Mutating a nanobody against a CGNR zinc finger protein

The target is a CGNR zinc finger domain-containing protein from Glycomyces: MANVGNTRAEILARVPLALVNTFHTRRGKTCDDLTAPGQLADWLGSAATELATPLPESALRGVTEDDLRDARELRDAVRSIIAAFVDGRVPDGESRRRLNRRAAAAPGWPQLHWDRMPVREHHSDAPPLSAALAEVAGIAVDLFASEARESITACASPECIRYFAKVDPRRKWCSLECGNRARVTRHYRKHHR

The starting nanobody, numbered sequentially like the target: QVQLQESGGGLVQAGGSLRLSCAASGSTLSINSMGWYRQAPGKQRELVAHSFSDGDTYYADSVKGRFTISRDNAKNTVYLQMNSLKPEDTAVYYCNAYLSNIFGDQYEYWGQGTQVTVSS

The two are predicted to dock like this:
Amino acid sequence: MANVGNTRAEILARVPLALVNTFHTRRGKTCDDLTAPGQLADWLGSAATELATPLPESALRGVTEDDLRDARELRDAVRSIIAAFVDGRVPDGESRRRLNRRAAAAPGWPQLHWDRMPVREHHSDAPPLSAALAEVAGIAVDLFASEARESITACASPECIRYFAKVDPRRKWCSLECGNRARVTRHYRKHHR
Amino acid sequence: QVQLQESGGGLVQAGGSLRLSCAASGSTLSINSMGWYRQAPGKQRELVAHSFSDGDTYYADSVKGRFTISRDNAKNTVYLQMNSLKPEDTAVYYCNAYLSNIFGDQYEYWGQGTQVTVSS
């Protein structure tokens, strides 16, 4: 659901970047927040506020190793496409094909529900996890196919591999933490040659 | 609503030690980093020590070697061990935390402050 107070770039980038940034760095080493089904369930539970696919607790309790593999493959494909675009390169065909296959894996359609107020519902015949991952993939397709992709920026903090949607041209970092790290690093170097 | 609860302040003689604690509660957000600031009467609030999410730390020059920041992520708690205290360390000490959700929305929280008084 679109947030009226946010830019289109911020809206389209929220879920794809949240997925991509589950792979990050710690002390110069890569870390992965999606290594167990329970971690994927937690991530989906948090992401559900931005998805049309219903994700009841019963579905989240049923996350499987296959779901985890599918989510990681989607994340890595989306990340590879972002990395190429940010570097001024054409994304590799395999990453694009994986993204498209995931988007197509659980077709959905809008339904209008109208009891007291009209509500757009997302309907799919697929299991909830498959439908949710396909929805995330579809959002990533929309992001890349629109001008919103041009806002995607690599964090300027040393050794950070996160991406963010840069809508303020002065923003250099993915987070306040990375900004604080850069400021304290410069202070230390000035006073400890 | 997120709450930062400081404890461990008090009155201590110069050369003594104190250990401050700050526990974050009421959050479903990930705690990215936590740290300590202090403000003496008539002075600007200054950074004392900071613990980043990856375990890296920063210390102000005035406390380096005397203070140690540590973190217990399971308890969402940060500690400041203050040794060899000097009258110049007298201040209100504030806990500060940066929290985020998976979308990268950033939230900054401050504790109420705890008084540290170092007598000569």

All structures and binding outcomes here are computational predictions, and none has been measured.

Good or bad for predicted binding: S33D, D54E and F103S together?

Result: Very bad. In the starting binder, Ser33 rests against target Glu177, Asp54 forms a salt bridge with target Arg181, and Phe103 in CDR3 covers target Arg14, Val15, Ala18, Ala47 and Glu50. The mutant has no reliable pose. An acid beside Glu177 and the loss of a large nonpolar side chain could both hurt.

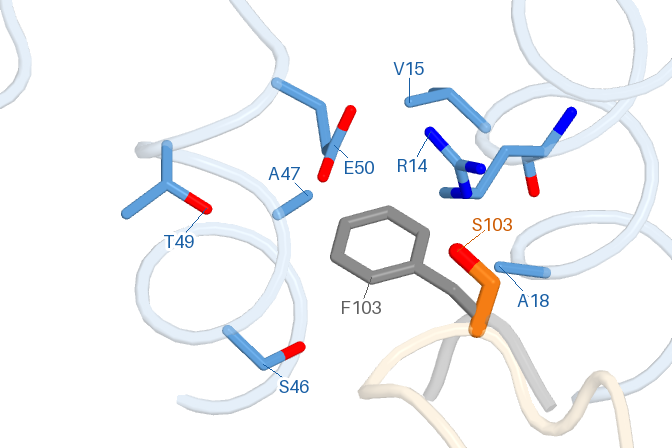
F103S near target Arg14, Ala18 and Glu50, with the old side chain gray, the new one orange and the target blue. Only one of the repeated predictions is pictured each time, with dashes for its possible hydrogen bonds; only those that persist from model to model count as bonds in the text.

How does the N32Q, G55F, D56V mutant fare against the starting design?

Result: It is predicted to fare worse. Binder Asn32 and Gly55 only graze the target, but Asp56 in CDR2 pairs with target Arg181. Valine cannot form that salt bridge, and phenylalanine may strain the loop, though no dependable pose emerges to check either idea.

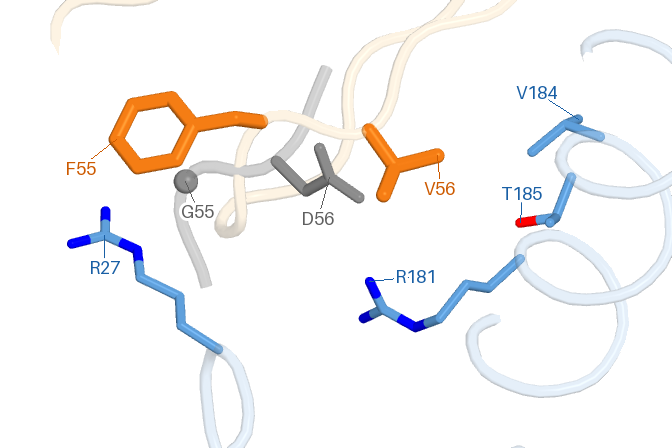
D56V and G55F near target Arg27 and Arg181.

Where does the N32D, D105I mutant stand relative to the starting design?

Result: Behind it in the prediction. Isoleucine gives up the salt bridge from binder Asp105 to target Arg14, while Asp32 would put a negative charge near target Glu177. Either could matter, and the mutant's placement is uncertain.

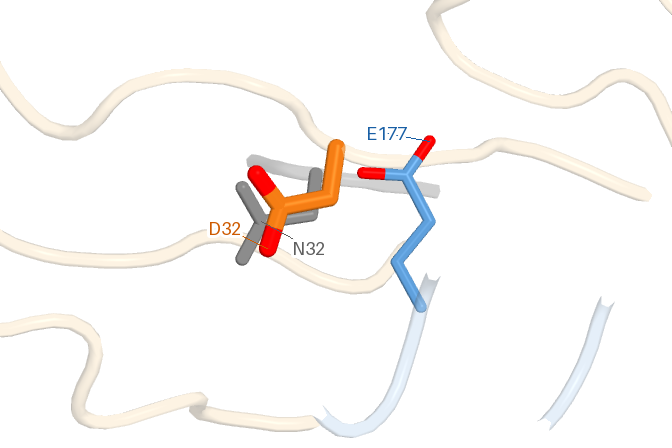
N32D beside target Glu177.

Are Y58D and Q106E together good or bad for predicted binding?

Result: Neither, so the starting design stays. Binder Asp58 still touches target Val184 but loses the tyrosine's hydrogen bond to His187. Binder Glu106, like the glutamine, lies against target Ser175 and Leu176 and bonds to the Leu176 backbone. Both positions seem tolerant.

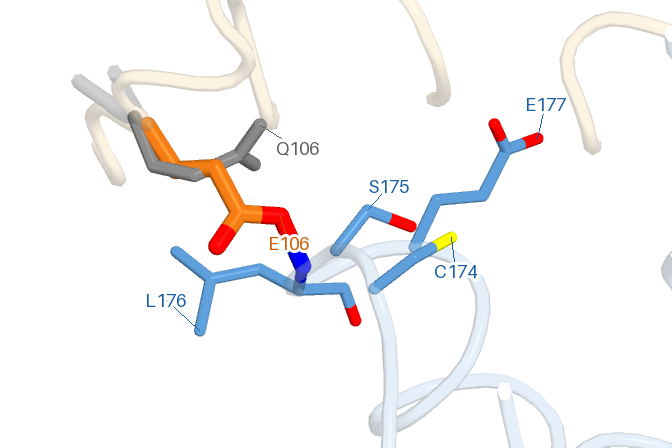
Q106E beside target Ser175 and Leu176.

How does the D54Q mutant fare against the starting design?

Result: Far better in the prediction, and it becomes the best design so far. Binder Asp54 lay against target Arg26 and Arg27 and formed a salt bridge with Arg181. The longer, neutral Gln54 still touches Arg181, hydrogen-bonds to target Thr25 and pairs backbone to backbone with Arg27. Binder Ser53 also gains a backbone hydrogen bond to target Arg26. These bonds along the target's strand and adjoining loop appear to outweigh the lost charge pair.

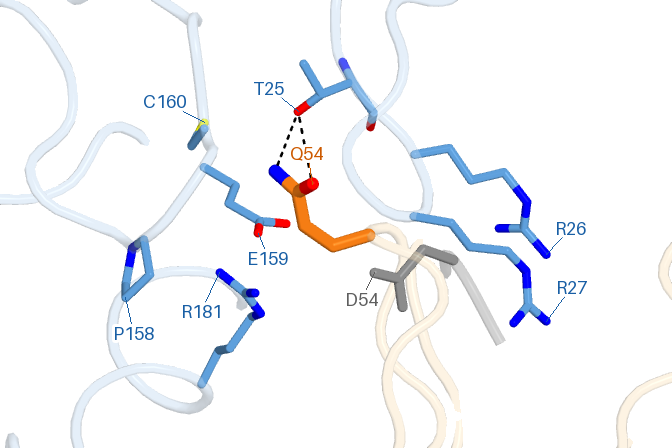
D54Q among target Thr25, Arg26, Arg27 and Arg181.

Where does adding S53T and D56P leave the binder relative to the best design so far?

Result: Far behind in predicted binding, with no trustworthy pose. Binder Ser53 hydrogen-bonds to target Arg26 and Glu177, and threonine's extra methyl may crowd that arrangement. Proline removes binder Asp56's salt bridge to target Arg181 and constrains the CDR2 backbone.

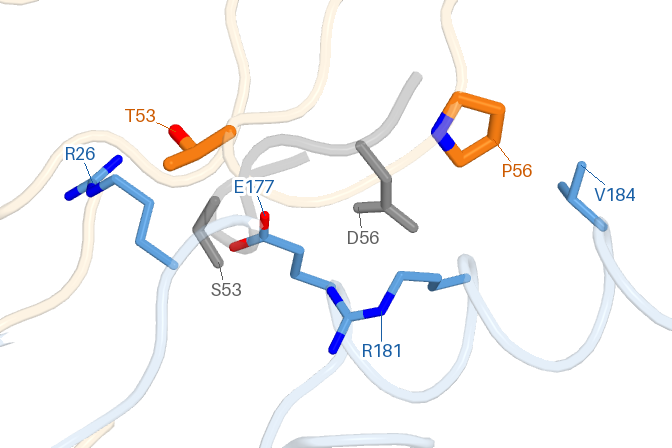
S53T and D56P near target Arg26, Glu177 and Arg181.

Good or bad for predicted binding: S53G with Q54D?

Result: Very bad. Glycine lacks the hydroxyl that binder Ser53 offers target Glu177, and the return to Asp54 undoes the earlier gain. The mutant cannot be placed with confidence. Since the starting design docks with Asp54, suspicion for that falls partly on the glycine.

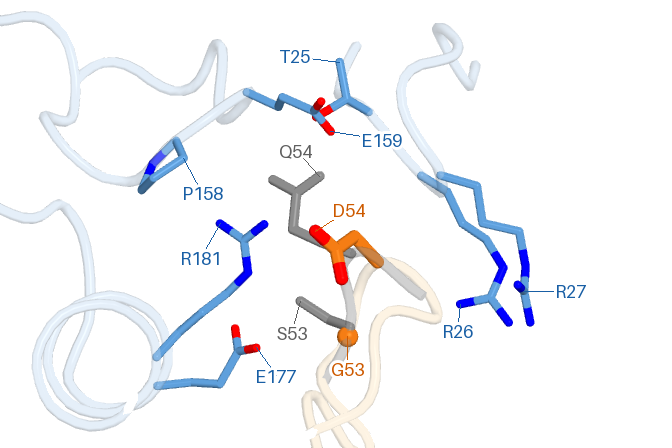
S53G and Q54D laid onto the earlier design's pose, near target Thr25, Glu177 and Arg181.

How does the D56E, I102V, D105H mutant compare with the best design so far?

Result: It is expected to fare far worse. Binder Ile102 nestles against target Ala18, Trp43, Ser46 and Ala47, a largely nonpolar patch that valine may underfill. His105 removes the binder acid facing target Arg14, and Glu56 lengthens the one facing Arg181. Without a reliable pose, the cause stays open.

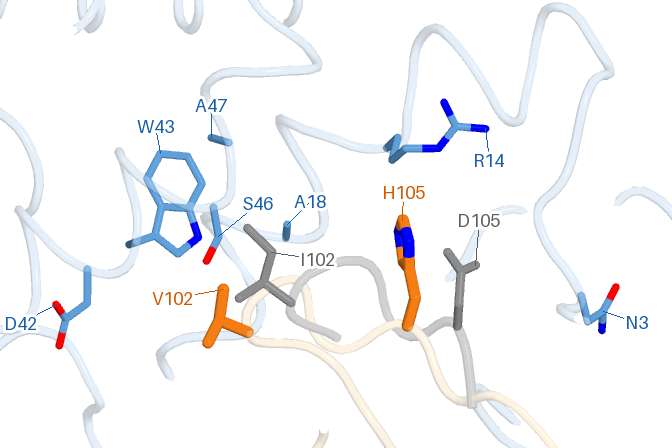
I102V and D105H near target Arg14, Ala18 and Trp43.

Where does the N32R, H50V mutant stand against the best design so far?

Result: Ahead in the prediction, so both mutations are kept. In the binder, CDR1 position 32 goes from brushing target Glu177 to placing a positive charge near target Arg162, which would normally be unfavorable. Binder His50 hardly reached target Asn180, and Val50 makes no lasting target contact. The contacts do not explain this gain.

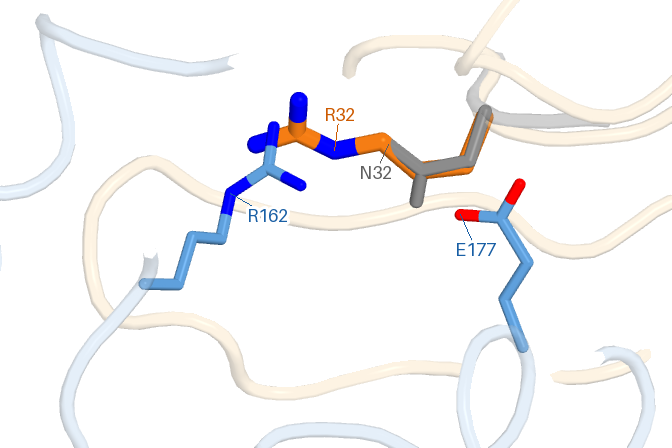
N32R near target Arg162 and Glu177.

Is Q54D with Q106S good or bad for predicted binding?

Result: Neither, and neither is kept. Binder Asp54 trades the hydrogen bond to target Thr25 for the salt bridge to Arg181. Binder Ser106 retains the bond to the target's Leu176 backbone but loses those to Ser175 and Glu177. Perhaps serine offsets a loss at 54, or glutamine's advantage there depends on the surrounding sequence.

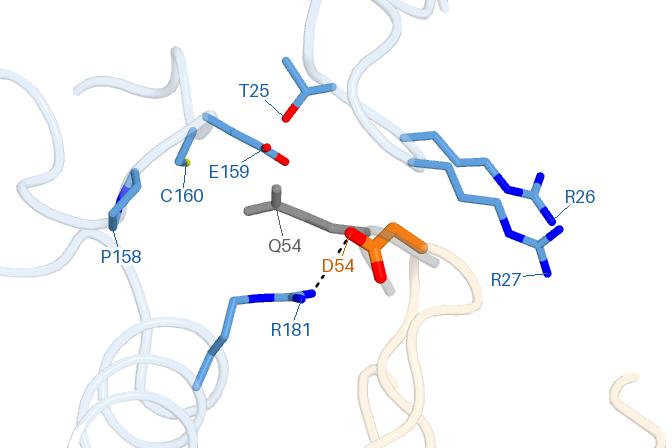
Q54D near target Thr25, Arg27 and Arg181.

How does the R32I, D56N mutant fare against the best design so far?

Result: Far worse in modelled binding. Binder Ile32 removes the like charge near target Arg162, but neutral Asn56 loses the salt bridge to Arg181. The nanobody shifts, with its Tyr37 meeting target Tyr188 and His192 and its Phe52 leaving Arg181. Asp56 may be an anchor, although this pair does not isolate it.

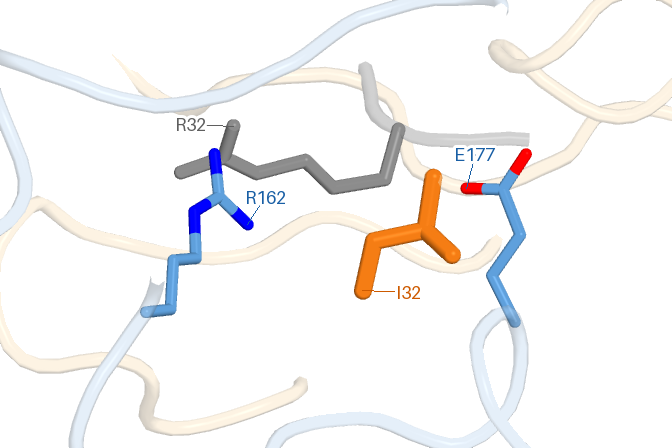
R32I near target Arg162 and Glu177.

Where do Y58I, F103L and Q106S together put the binder relative to the best design so far?

Result: Ahead in predicted binding, and all three are carried forward. Binder Tyr58 touched only target Val184, whereas Ile58 also reaches Thr185 and Tyr188 along the same helix. Binder Leu103 keeps target Arg14 and Glu50 but lets go of Ala18, and Ser106 preserves the bond to the target's Leu176 backbone. The broader nonpolar packing at 58 is a plausible contributor, but the credit cannot be divided.

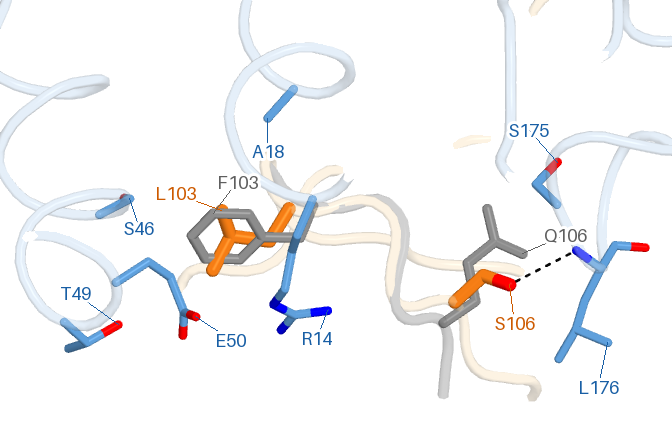
F103L and Q106S near target Arg14, Glu50 and Leu176.

Good or bad for predicted binding: restoring the starting residues with R32N and Q54D?

Result: Very bad. Binder Asn32 touches target Glu177, as the arginine now does, but lacks its charge. Binder Asp54 regains the salt bridge to target Arg181 while losing the Thr25 hydrogen bond and backbone pairing with Arg27. Binder Phe52 also slips off target Val184. This suggests that Arg32, Gln54 or both matter here.

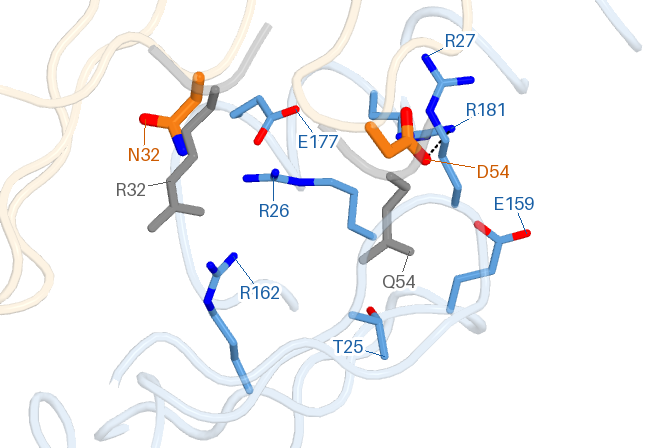
Q54D and R32N near target Thr25, Glu177 and Arg181.

How does the R32K, D56E mutant fare against the best design so far?

Result: It is predicted to fare worse, although both charges are conserved. Binder Lys32 still touches target Glu177, and Glu56 still pairs with Arg181. Nearby, however, the binder loses three contacts: Ser33 with target Glu177, Phe52 with Val184 and the Ser53 backbone with Arg26. Side-chain length and shape may matter as well as charge.

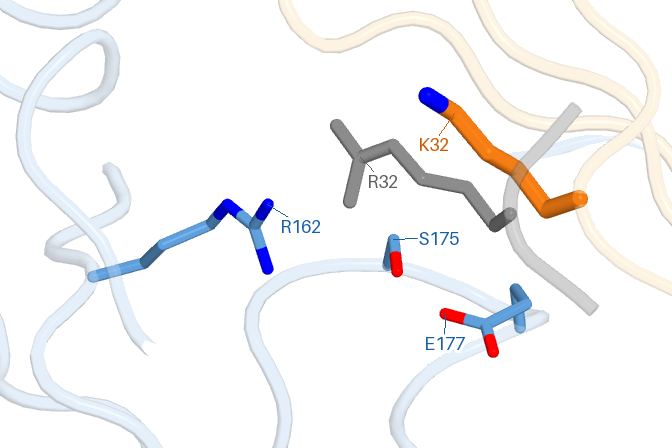
R32K near target Arg162, Ser175 and Glu177.

Where does the I102F, G104L mutant stand relative to the best design so far?

Result: Far behind in the prediction, with no convincing pose. Binder Ile102 fits against target Trp43, Ser46 and Ala47, while Gly104 skims target Cys174. The larger replacements may crowd the surface, or CDR3 may need glycine's flexibility.

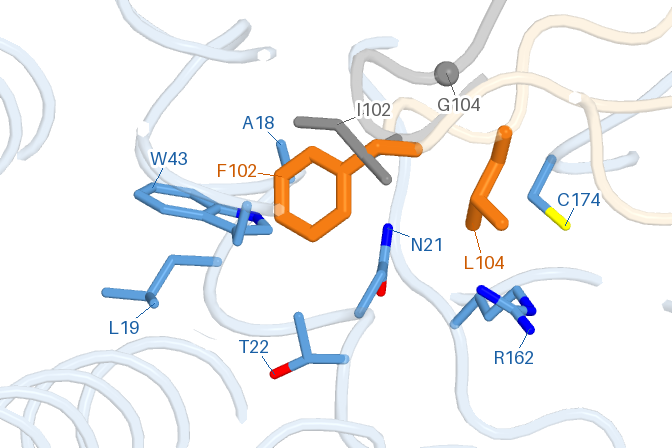
I102F and G104L laid onto the earlier design's pose, near target Trp43 and Cys174.

The best design overall carries N32R, H50V, D54Q, Y58I, F103L and Q106S. It has a confidently modelled interface and is predicted to bind far better than the start: QVQLQESGGGLVQAGGSLRLSCAASGSTLSIRSMGWYRQAPGKQRELVAVSFSQGDTIYADSVKGRFTISRDNAKNTVYLQMNSLKPEDTAVYYCNAYLSNILGDSYEYWGQGTQVTVSS

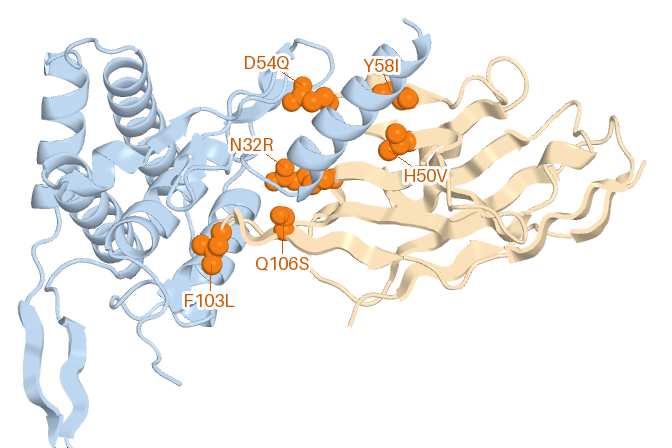
The final complex, with the target pale blue, the binder pale orange and the mutated side chains as orange spheres.

The predictions favor a binder that meets this target with both CDR2 and CDR3. In CDR2, they favor Ser53 and Gln54 hydrogen-bonding to target Thr25, Arg26, Arg27 and Glu177, a short acid at 56 facing Arg181, and nonpolar Phe52 and Ile58 on the helix around Val184. In CDR3, they favor isoleucine at 102 against target Trp43, a sizeable nonpolar residue at 103, aspartate at 105 facing Arg14, and a polar residue at 106 by the Leu176 backbone. Binder Arg32 and Val50 are favored as a pair, for unclear reasons.

The predictions discourage removing the binder's acids at 56 and 105, replacing Ser53 or Arg32, resizing Ile102, and adding bulk at Gly55 or Gly104. Each of those warnings comes from combined mutations, so the evidence on a single position is firmest for glutamine at 54, and even that may depend on the rest of the binder.